Tuning a minibinder against a Methylacidiphilum protein

The starting design is a 70-residue minibinder whose three helices rest against a mostly helical patch of its target, the hemoglobin-like flavoprotein fused to a Roadblock/LC7 domain from Methylacidiphilum.

Target sequence, possibly a single domain: MTQERIKLIQKSWLYVMDKADEAGRLFYKRLFEVEPNVRSLFKENIEKQGKKLIDVINWIVLNLQDIDTVFGGAKELARRHVRYGVQVEHYPLVGHTLIWTLGNIIGKEWTKELEQAWTEAYEALSQVMIEEHKKGQ

Starting binder: PPGPTIEEIVDFMLEQRKRATGRSYSAAERRALVNILSDMSPDEIARVYDLFIERYIRDNLDDDDDDRRR

The two are predicted to dock like this:
Amino acid sequence: MTQERIKLIQKSWLYVMDKADEAGRLFYKRLFEVEPNVRSLFKENIEKQGKKLIDVINWIVLNLQDIDTVFGGAKELARRHVRYGVQVEHYPLVGHTLIWTLGNIIGKEWTKELEQAWTEAYEALSQVMIEEHKKGQ
Amino acid sequence: PPGPTIEEIVDFMLEQRKRATGRSYSAAERRALVNILSDMSPDEIARVYDLFIERYIRDNLDDDDDDRRR
């Protein structure tokens, strides 16, 4: 992942910072529309879950220059996901849903280049998480 | 008068986020944002700052339309 793509992701996140609650709500609404079967993995307080999701993304985005620290955090998150019953096949679903959500929140500033940058970042993170998830099975 | 510093812009953005979401921030988070903006061009910084100002104006000067409906 290039410094140029990292900066593109970080700049785009600035447009989302004060709309984080809307982004969290939109994410879970879309996730459950696309895959109702994962609903049982989440507590009924979706607003709180959305806030936690956005806090994790915010931390990741702000620390992308320190990729080793971000990967360490991703491994810890993956270990928690195993305890909650998350499956390996859920990671692509979450990624597609997240990227769709960001495009909707960012709106006119969303570009194919930005979509590719977020996709690359998510794929790198999800690969680390999938590897760690498999170790915890 | 001179425009705001990067630190002032970051502090404004974090205050708008706190008002919108209730989220506070750490010193490390503030430093990360200062570093991000410091690597942006003046035009990019101005666009982000203008967006946050537009949102602030909408929320505080147009609140007579919507804020009474909490």
């Amino acid at each position: 992942m290039t410094q140029e793509r990292i900066k593109l992701i970080q700049k785009s996140w600035l447009y989302v910072m004060d709309k984080a609650d809307e982004a969290g709500r939109l994410f879970y609404k879309r996730l459950f529309e696309v895959e109702p079967n994962v609903r049982s993995l989440f507590k009924e307080n979706i607003e709180k879950q959305g806030k936690k999701l956005i806090d994790v993304i915010n931390w990741i985005v702000l620390n992308l220059q320190d990729i080793d620290t971000v990967f360490g955090g991703a491994k810890e998150l993956a270990r928690r996901h195993v305890r909650y019953g998350v499956q390996v096949e859920h990671y692509p679903l979450v990624g597609h849903t997240l990227i769709w959500t960001l495009g909707n929140i960012i709106g006119k500033e969303w570009t194919k280049e930005l979509e590719q940058a977020w996709t690359e970042a998510y794929e790198a993170l999800s690969q680390v998480m999938i590897e760690e998830h498999k170790k915890g099975q | 008068p001179p425009g705001p510093t990067i630190e002032e812009i970051v502090d404004f953005m974090l205050e708008q986020r706190k008002r919108a979401t209730g989220r506070s921030y750490s010193a490390a988070e503030r430093r990360a944002l200062v570093n991000i903006l410091s690597d942006m061009s003046p035009d990019e910084i101005a666009r982000v700052y203008d967006l946050f100002i537009e949102r602030y104006i909408r929320d505080n000067l147009d609140d007579d339309d919507d804020d009474r409906r909490r």

Nonpolar binder side chains gather around target L14, Y15, M17 and L62, while charged ones reach target K11, D18, D21 and D55. All structures and effects on binding come from computation, not experiment. Each variant is compared with the reference, the best design so far. Residues belong to the binder unless marked as the target's.

T21, in helix 1, touches target D21. How does the substitution T21S affect binding?

Result: Predicted binding suffers greatly. Serine only grazes target D55, and M13 leaves target L14 and M17. In this design, threonine's methyl group may help seat the helix.

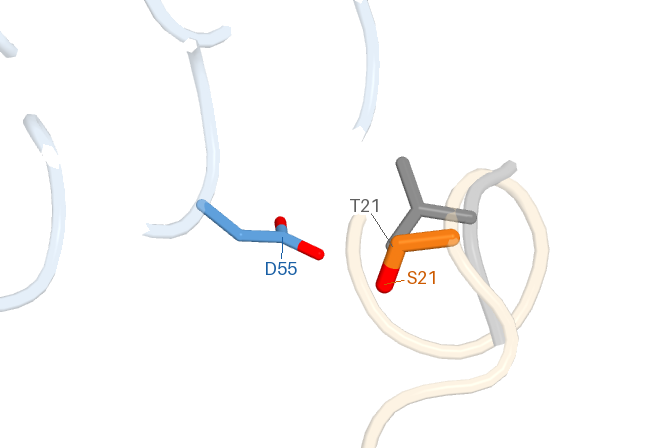
T21S near target D55, with the old side chain gray, the new one orange and target residues blue. Dashes in these pictures mark polar contacts in a single prediction; only those that persist from model to model count as bonds in the text.

R23, in a loop, forms salt bridges with target D21 and D55 and hydrogen-bonds to the backbone of target K51, despite their like charges. Does the R23A variant bind more tightly or more loosely?

Result: More loosely, the prediction says. Alanine scarcely reaches target D55. R17 picks up a salt bridge there, apparently too little compensation.

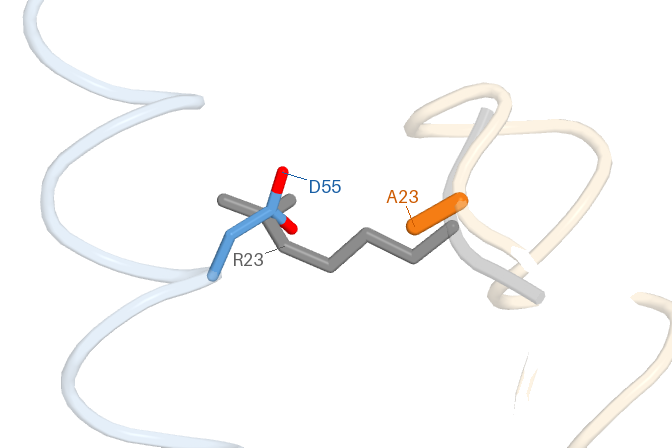
R23A beside target D55.

R23Y puts an aromatic ring in place of the same salt-bridging arginine. Is this variant at least as good as the reference?

Result: No, it is predicted to fall far short. The binder shifts and tyrosine lies against target W59. Both replacements suggest that these target aspartates favor a positive partner.

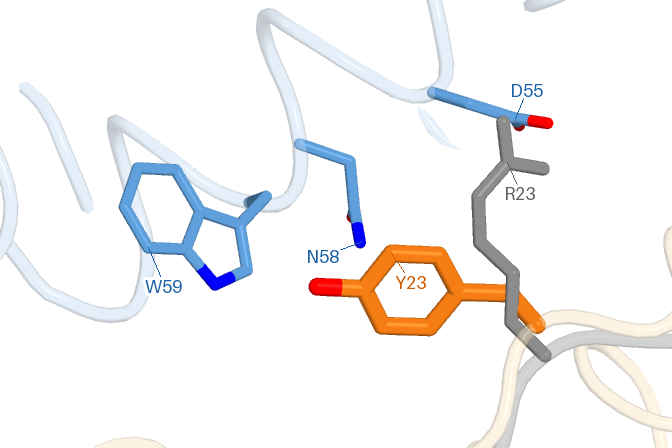
R23Y with target D55, N58 and W59.

M13, in helix 1, rests on target L14 and M17. Does M13V make the association less stable?

Result: Yes, much less stable in the model. No reliable pose emerges, so the new contacts are unknown. Valine's shorter reach and weaker preference for helices are only possible explanations.

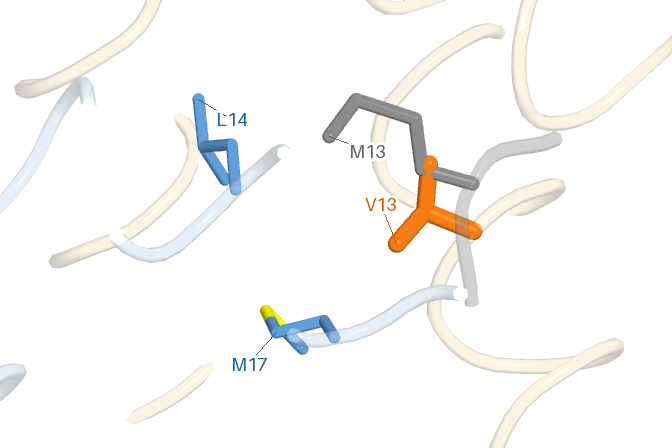
M13V with target L14 and M17.

V48, in helix 3, sits against target L14 and Y15. What does V48I do to binding?

Result: Computed binding drops sharply. Isoleucine keeps those neighbors, but M13 and T21 lose their contacts. The added bulk may disturb the seating of helix 1.

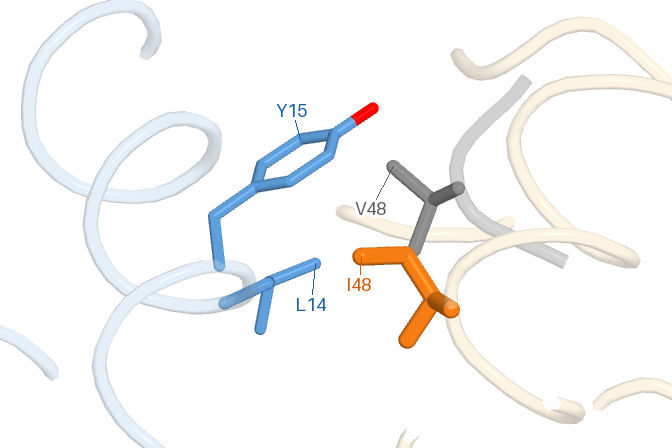
V48I with target L14 and Y15.

D62, in helix 3, has no lasting contact with the target. Does D62A tighten or loosen binding?

Result: Neither; the variant is expected to bind about as well. Alanine also finds no partner, which probably explains the indifference. The reference keeps D62.

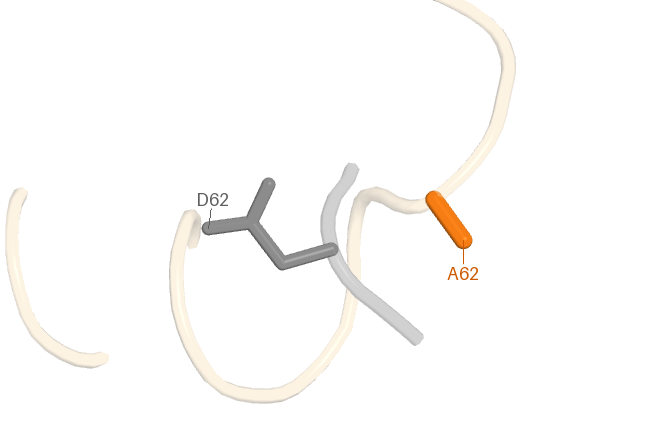
D62A, with no target residue near enough to draw.

R55, in helix 3, forms a salt bridge with target D18, hydrogen-bonds to the backbone of target Y15 and lies against the like-charged target K19. Does R55S measure up to the reference?

Result: No, predicted binding falls short. Serine only brushes target D18, and losing arginine's reach and charge is the likely cost.

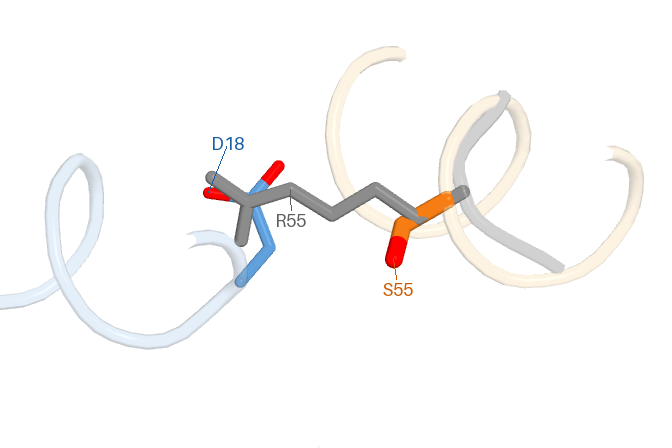
R55S beside target D18.

A20, in helix 1, makes only glancing contact with target D18 and D21. Does A20M destabilize the association?

Result: Yes, the modelled association is less stable. Methionine meets target D18, but the binder shifts, and M13 and R17 leave target M17. A long nonpolar chain may fit poorly at this acidic edge.

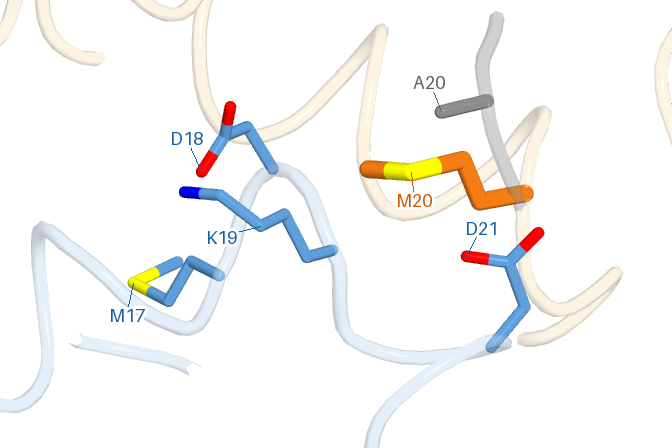
A20M with target M17, D18, K19 and D21.

F52, in helix 3, lies against target L14, M17 and D18. What effect does F52W have?

Result: Predicted binding improves, and F52W joins the reference. Tryptophan still covers target M17 and D18 and adds a hydrogen bond to the backbone of target L14. Its ring NH, which phenylalanine lacks, plausibly outweighs the lost contacts of M13 with target M17 and of R17 with target D18.

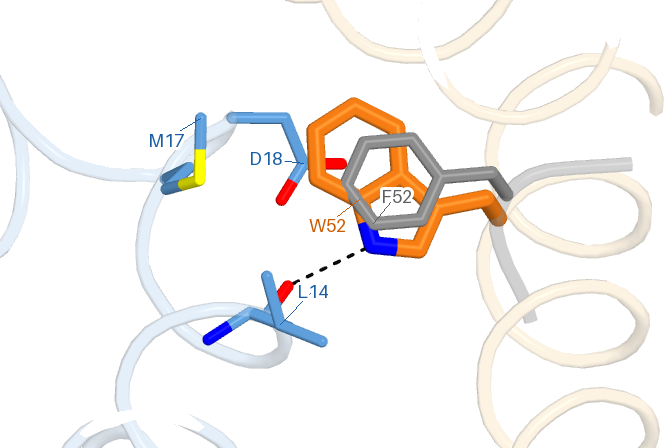
F52W with target L14, M17 and D18.

T21 still touches target D21. With W52 present, does T21S make binding tighter or looser?

Result: Neither; computed binding is about the same, and T21 stays. Serine hardly reaches target D21, but the other contacts hold this time. The earlier penalty may therefore have come from wider rearrangement.

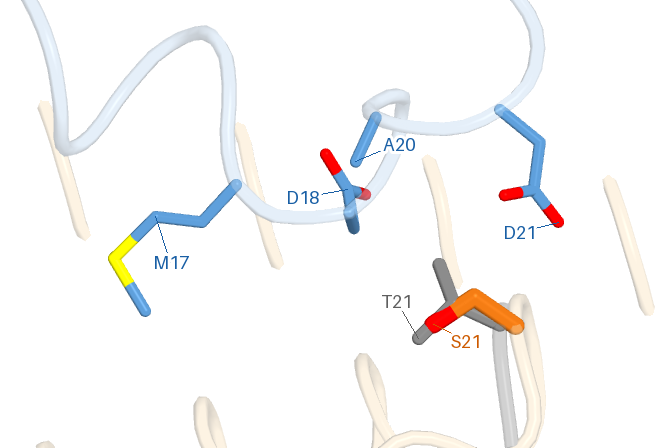
T21S with target M17, D18, A20 and D21.

R55K keeps the positive charge of the arginine that engages target Y15, D18 and K19. Does this variant at least equal the reference?

Result: No, it is predicted to fall well short. Lysine touches target D18 without the salt bridge or the backbone hydrogen bond, and R23 loses its bridge to target D21. Arginine's shape and hydrogen bonding seem to matter beyond charge.

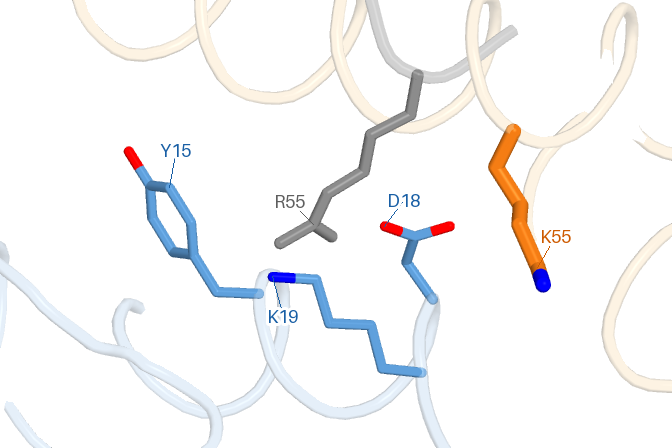
R55K with target Y15, D18 and K19.

E29, in helix 2, hydrogen-bonds to target N58 and leans on target L62. Does E29T weaken the association?

Result: Yes, predicted stability falls steeply. Threonine loses the hydrogen bond and only skims target L62, probably because it is too short.

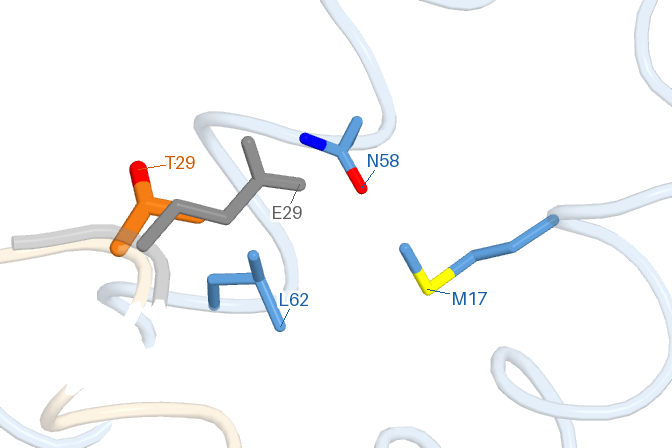
E29T with target M17, N58 and L62.

L51, in helix 3, rests against target Y15. How does binding respond to L51H?

Result: Modelled binding improves, and L51H is carried forward with F52W. Histidine keeps the contact with target Y15 and also touches and hydrogen-bonds to target D18. A polar ring appears to suit this partly aromatic, partly acidic spot, even though R55 lets go of target Y15 and K19.

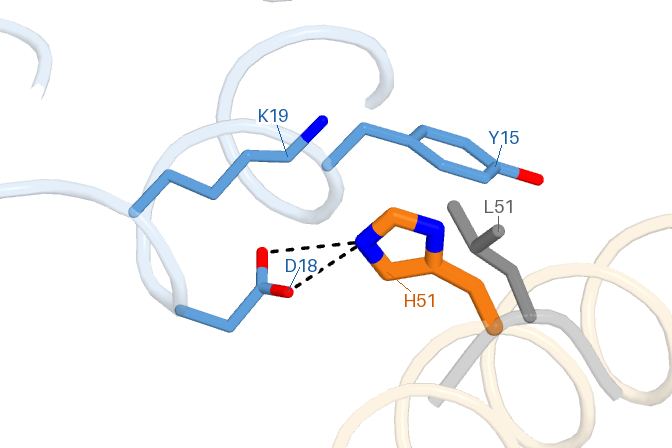
L51H with target Y15, D18 and K19.

E44, in helix 3, forms a salt bridge with target K11. Does the E44V variant hold the target more tightly or more loosely?

Result: Far more loosely, by prediction. Valine touches target K11 but cannot pair with its charge, and H51 parts from target D18. Both losses probably contribute.

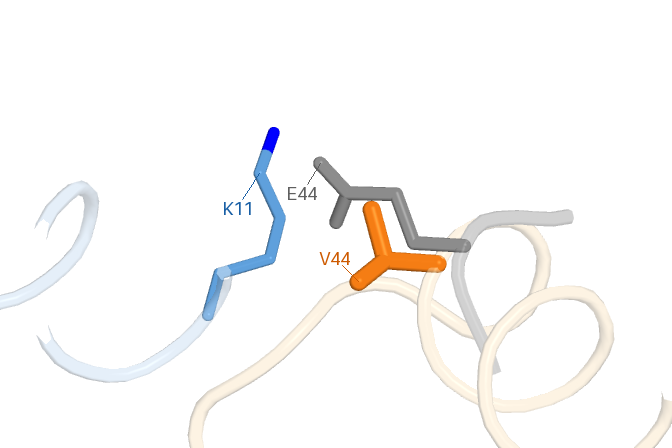
E44V beside target K11.

L37, in helix 2, contacts target L14. Does L37M keep up with the reference?

Result: Yes, predicted binding roughly matches it, and L37 is retained. Methionine meets target L14 only lightly, while E44 settles against target K11. The position seems to tolerate a similar nonpolar chain.

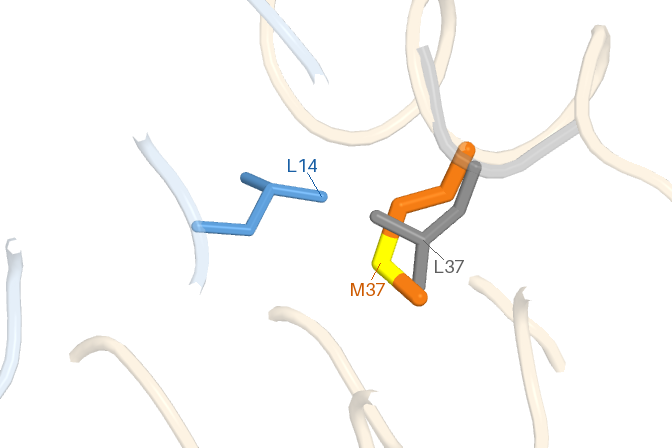
L37M beside target L14.

E7, early in helix 1, makes no consistent target contact. Does E7P make the complex less stable?

Result: No, computed stability is about the same, and E7 stays. Proline has no steady contact either, and is probably tolerated because it sits near the start of the helix.

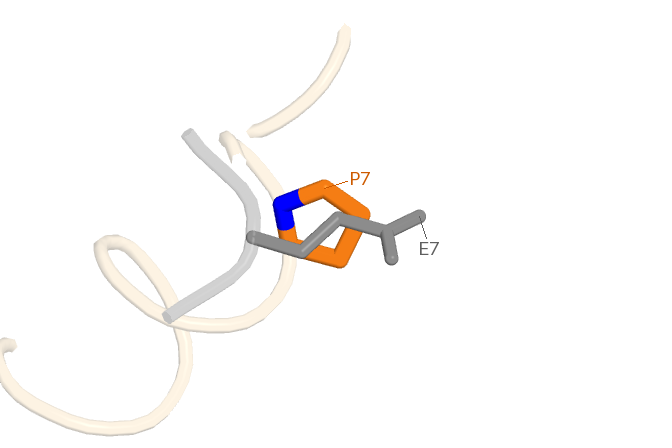
E7P, with no target residue near enough to draw.

E44L places a larger nonpolar chain than valine where glutamate pairs with target K11. What happens to binding?

Result: Predicted binding suffers heavily. Leucine touches target K11, but the salt bridge is gone and H51 again loses target D18. Together with E44V, this suggests that nonpolar contact cannot replace the charge.

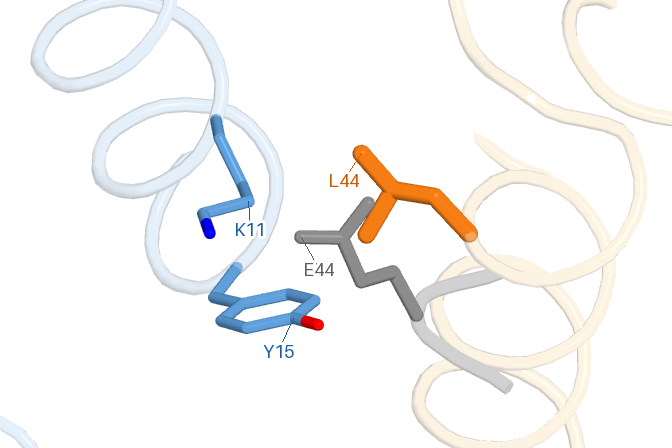
E44L with target K11 and Y15.

E29A trims the glutamate that reaches target N58 and L62 to a methyl group. Is binding tighter or looser?

Result: Much looser, according to the model. Alanine hardly meets target L62, and R23 loses its bridge to target D21. As with threonine, the missing hydrogen bond to target N58 is a likely cause.

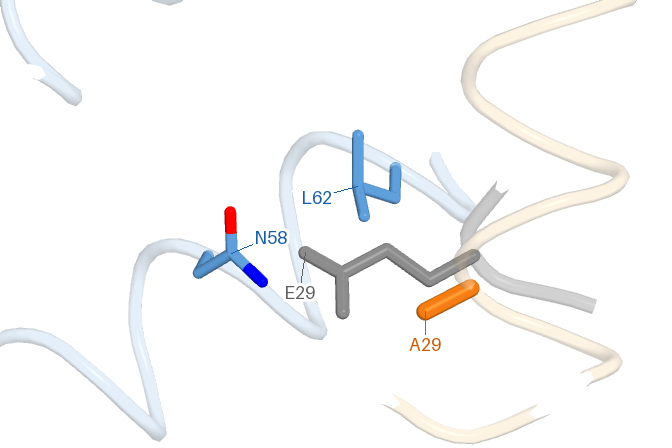
E29A with target N58 and L62.

The best design carries F52W and L51H. It has a confidently modelled interface and is predicted to bind far better than the start.

Final binder: PPGPTIEEIVDFMLEQRKRATGRSYSAAERRALVNILSDMSPDEIARVYDHWIERYIRDNLDDDDDDRRR

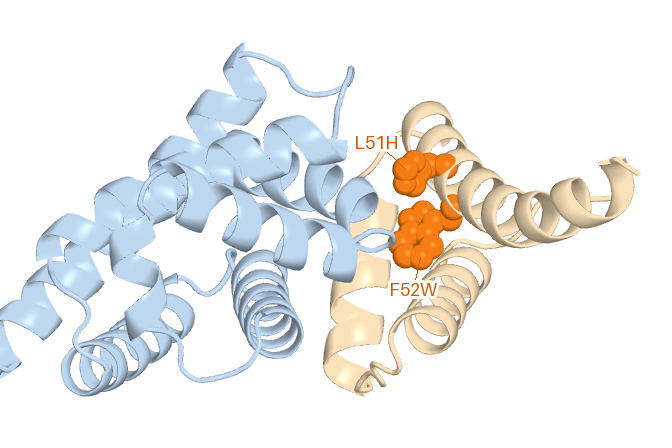
The final complex, with the target pale blue, the binder pale orange and the side chains changed by L51H and F52W as orange spheres.

For this target, the predictions favor a closely fitted nonpolar center with specific polar partners around it. M13, L33, L37, M40 and V48 cover the patch formed by target L14, Y15, M17 and L62. Beside them, rings that also hydrogen-bond do best: tryptophan at 52 for the backbone of target L14, and histidine at 51 for target D18.

At the rim, the predictions favor glutamate at 44 for target K11, glutamate at 29 for target N58, and arginine at 23 for target D21 and D55. Arginine is also preferred at 55, though its replacements are tested only before H51 arrives and changes its contacts.

They argue against shortening or neutralizing these rim residues, adding bulk at 20 or 48, or putting valine at 13. Serine at 21 is costly in one setting and harmless in another, and the substitutions tried away from the interface, at 7 and 62, bring no predicted gain.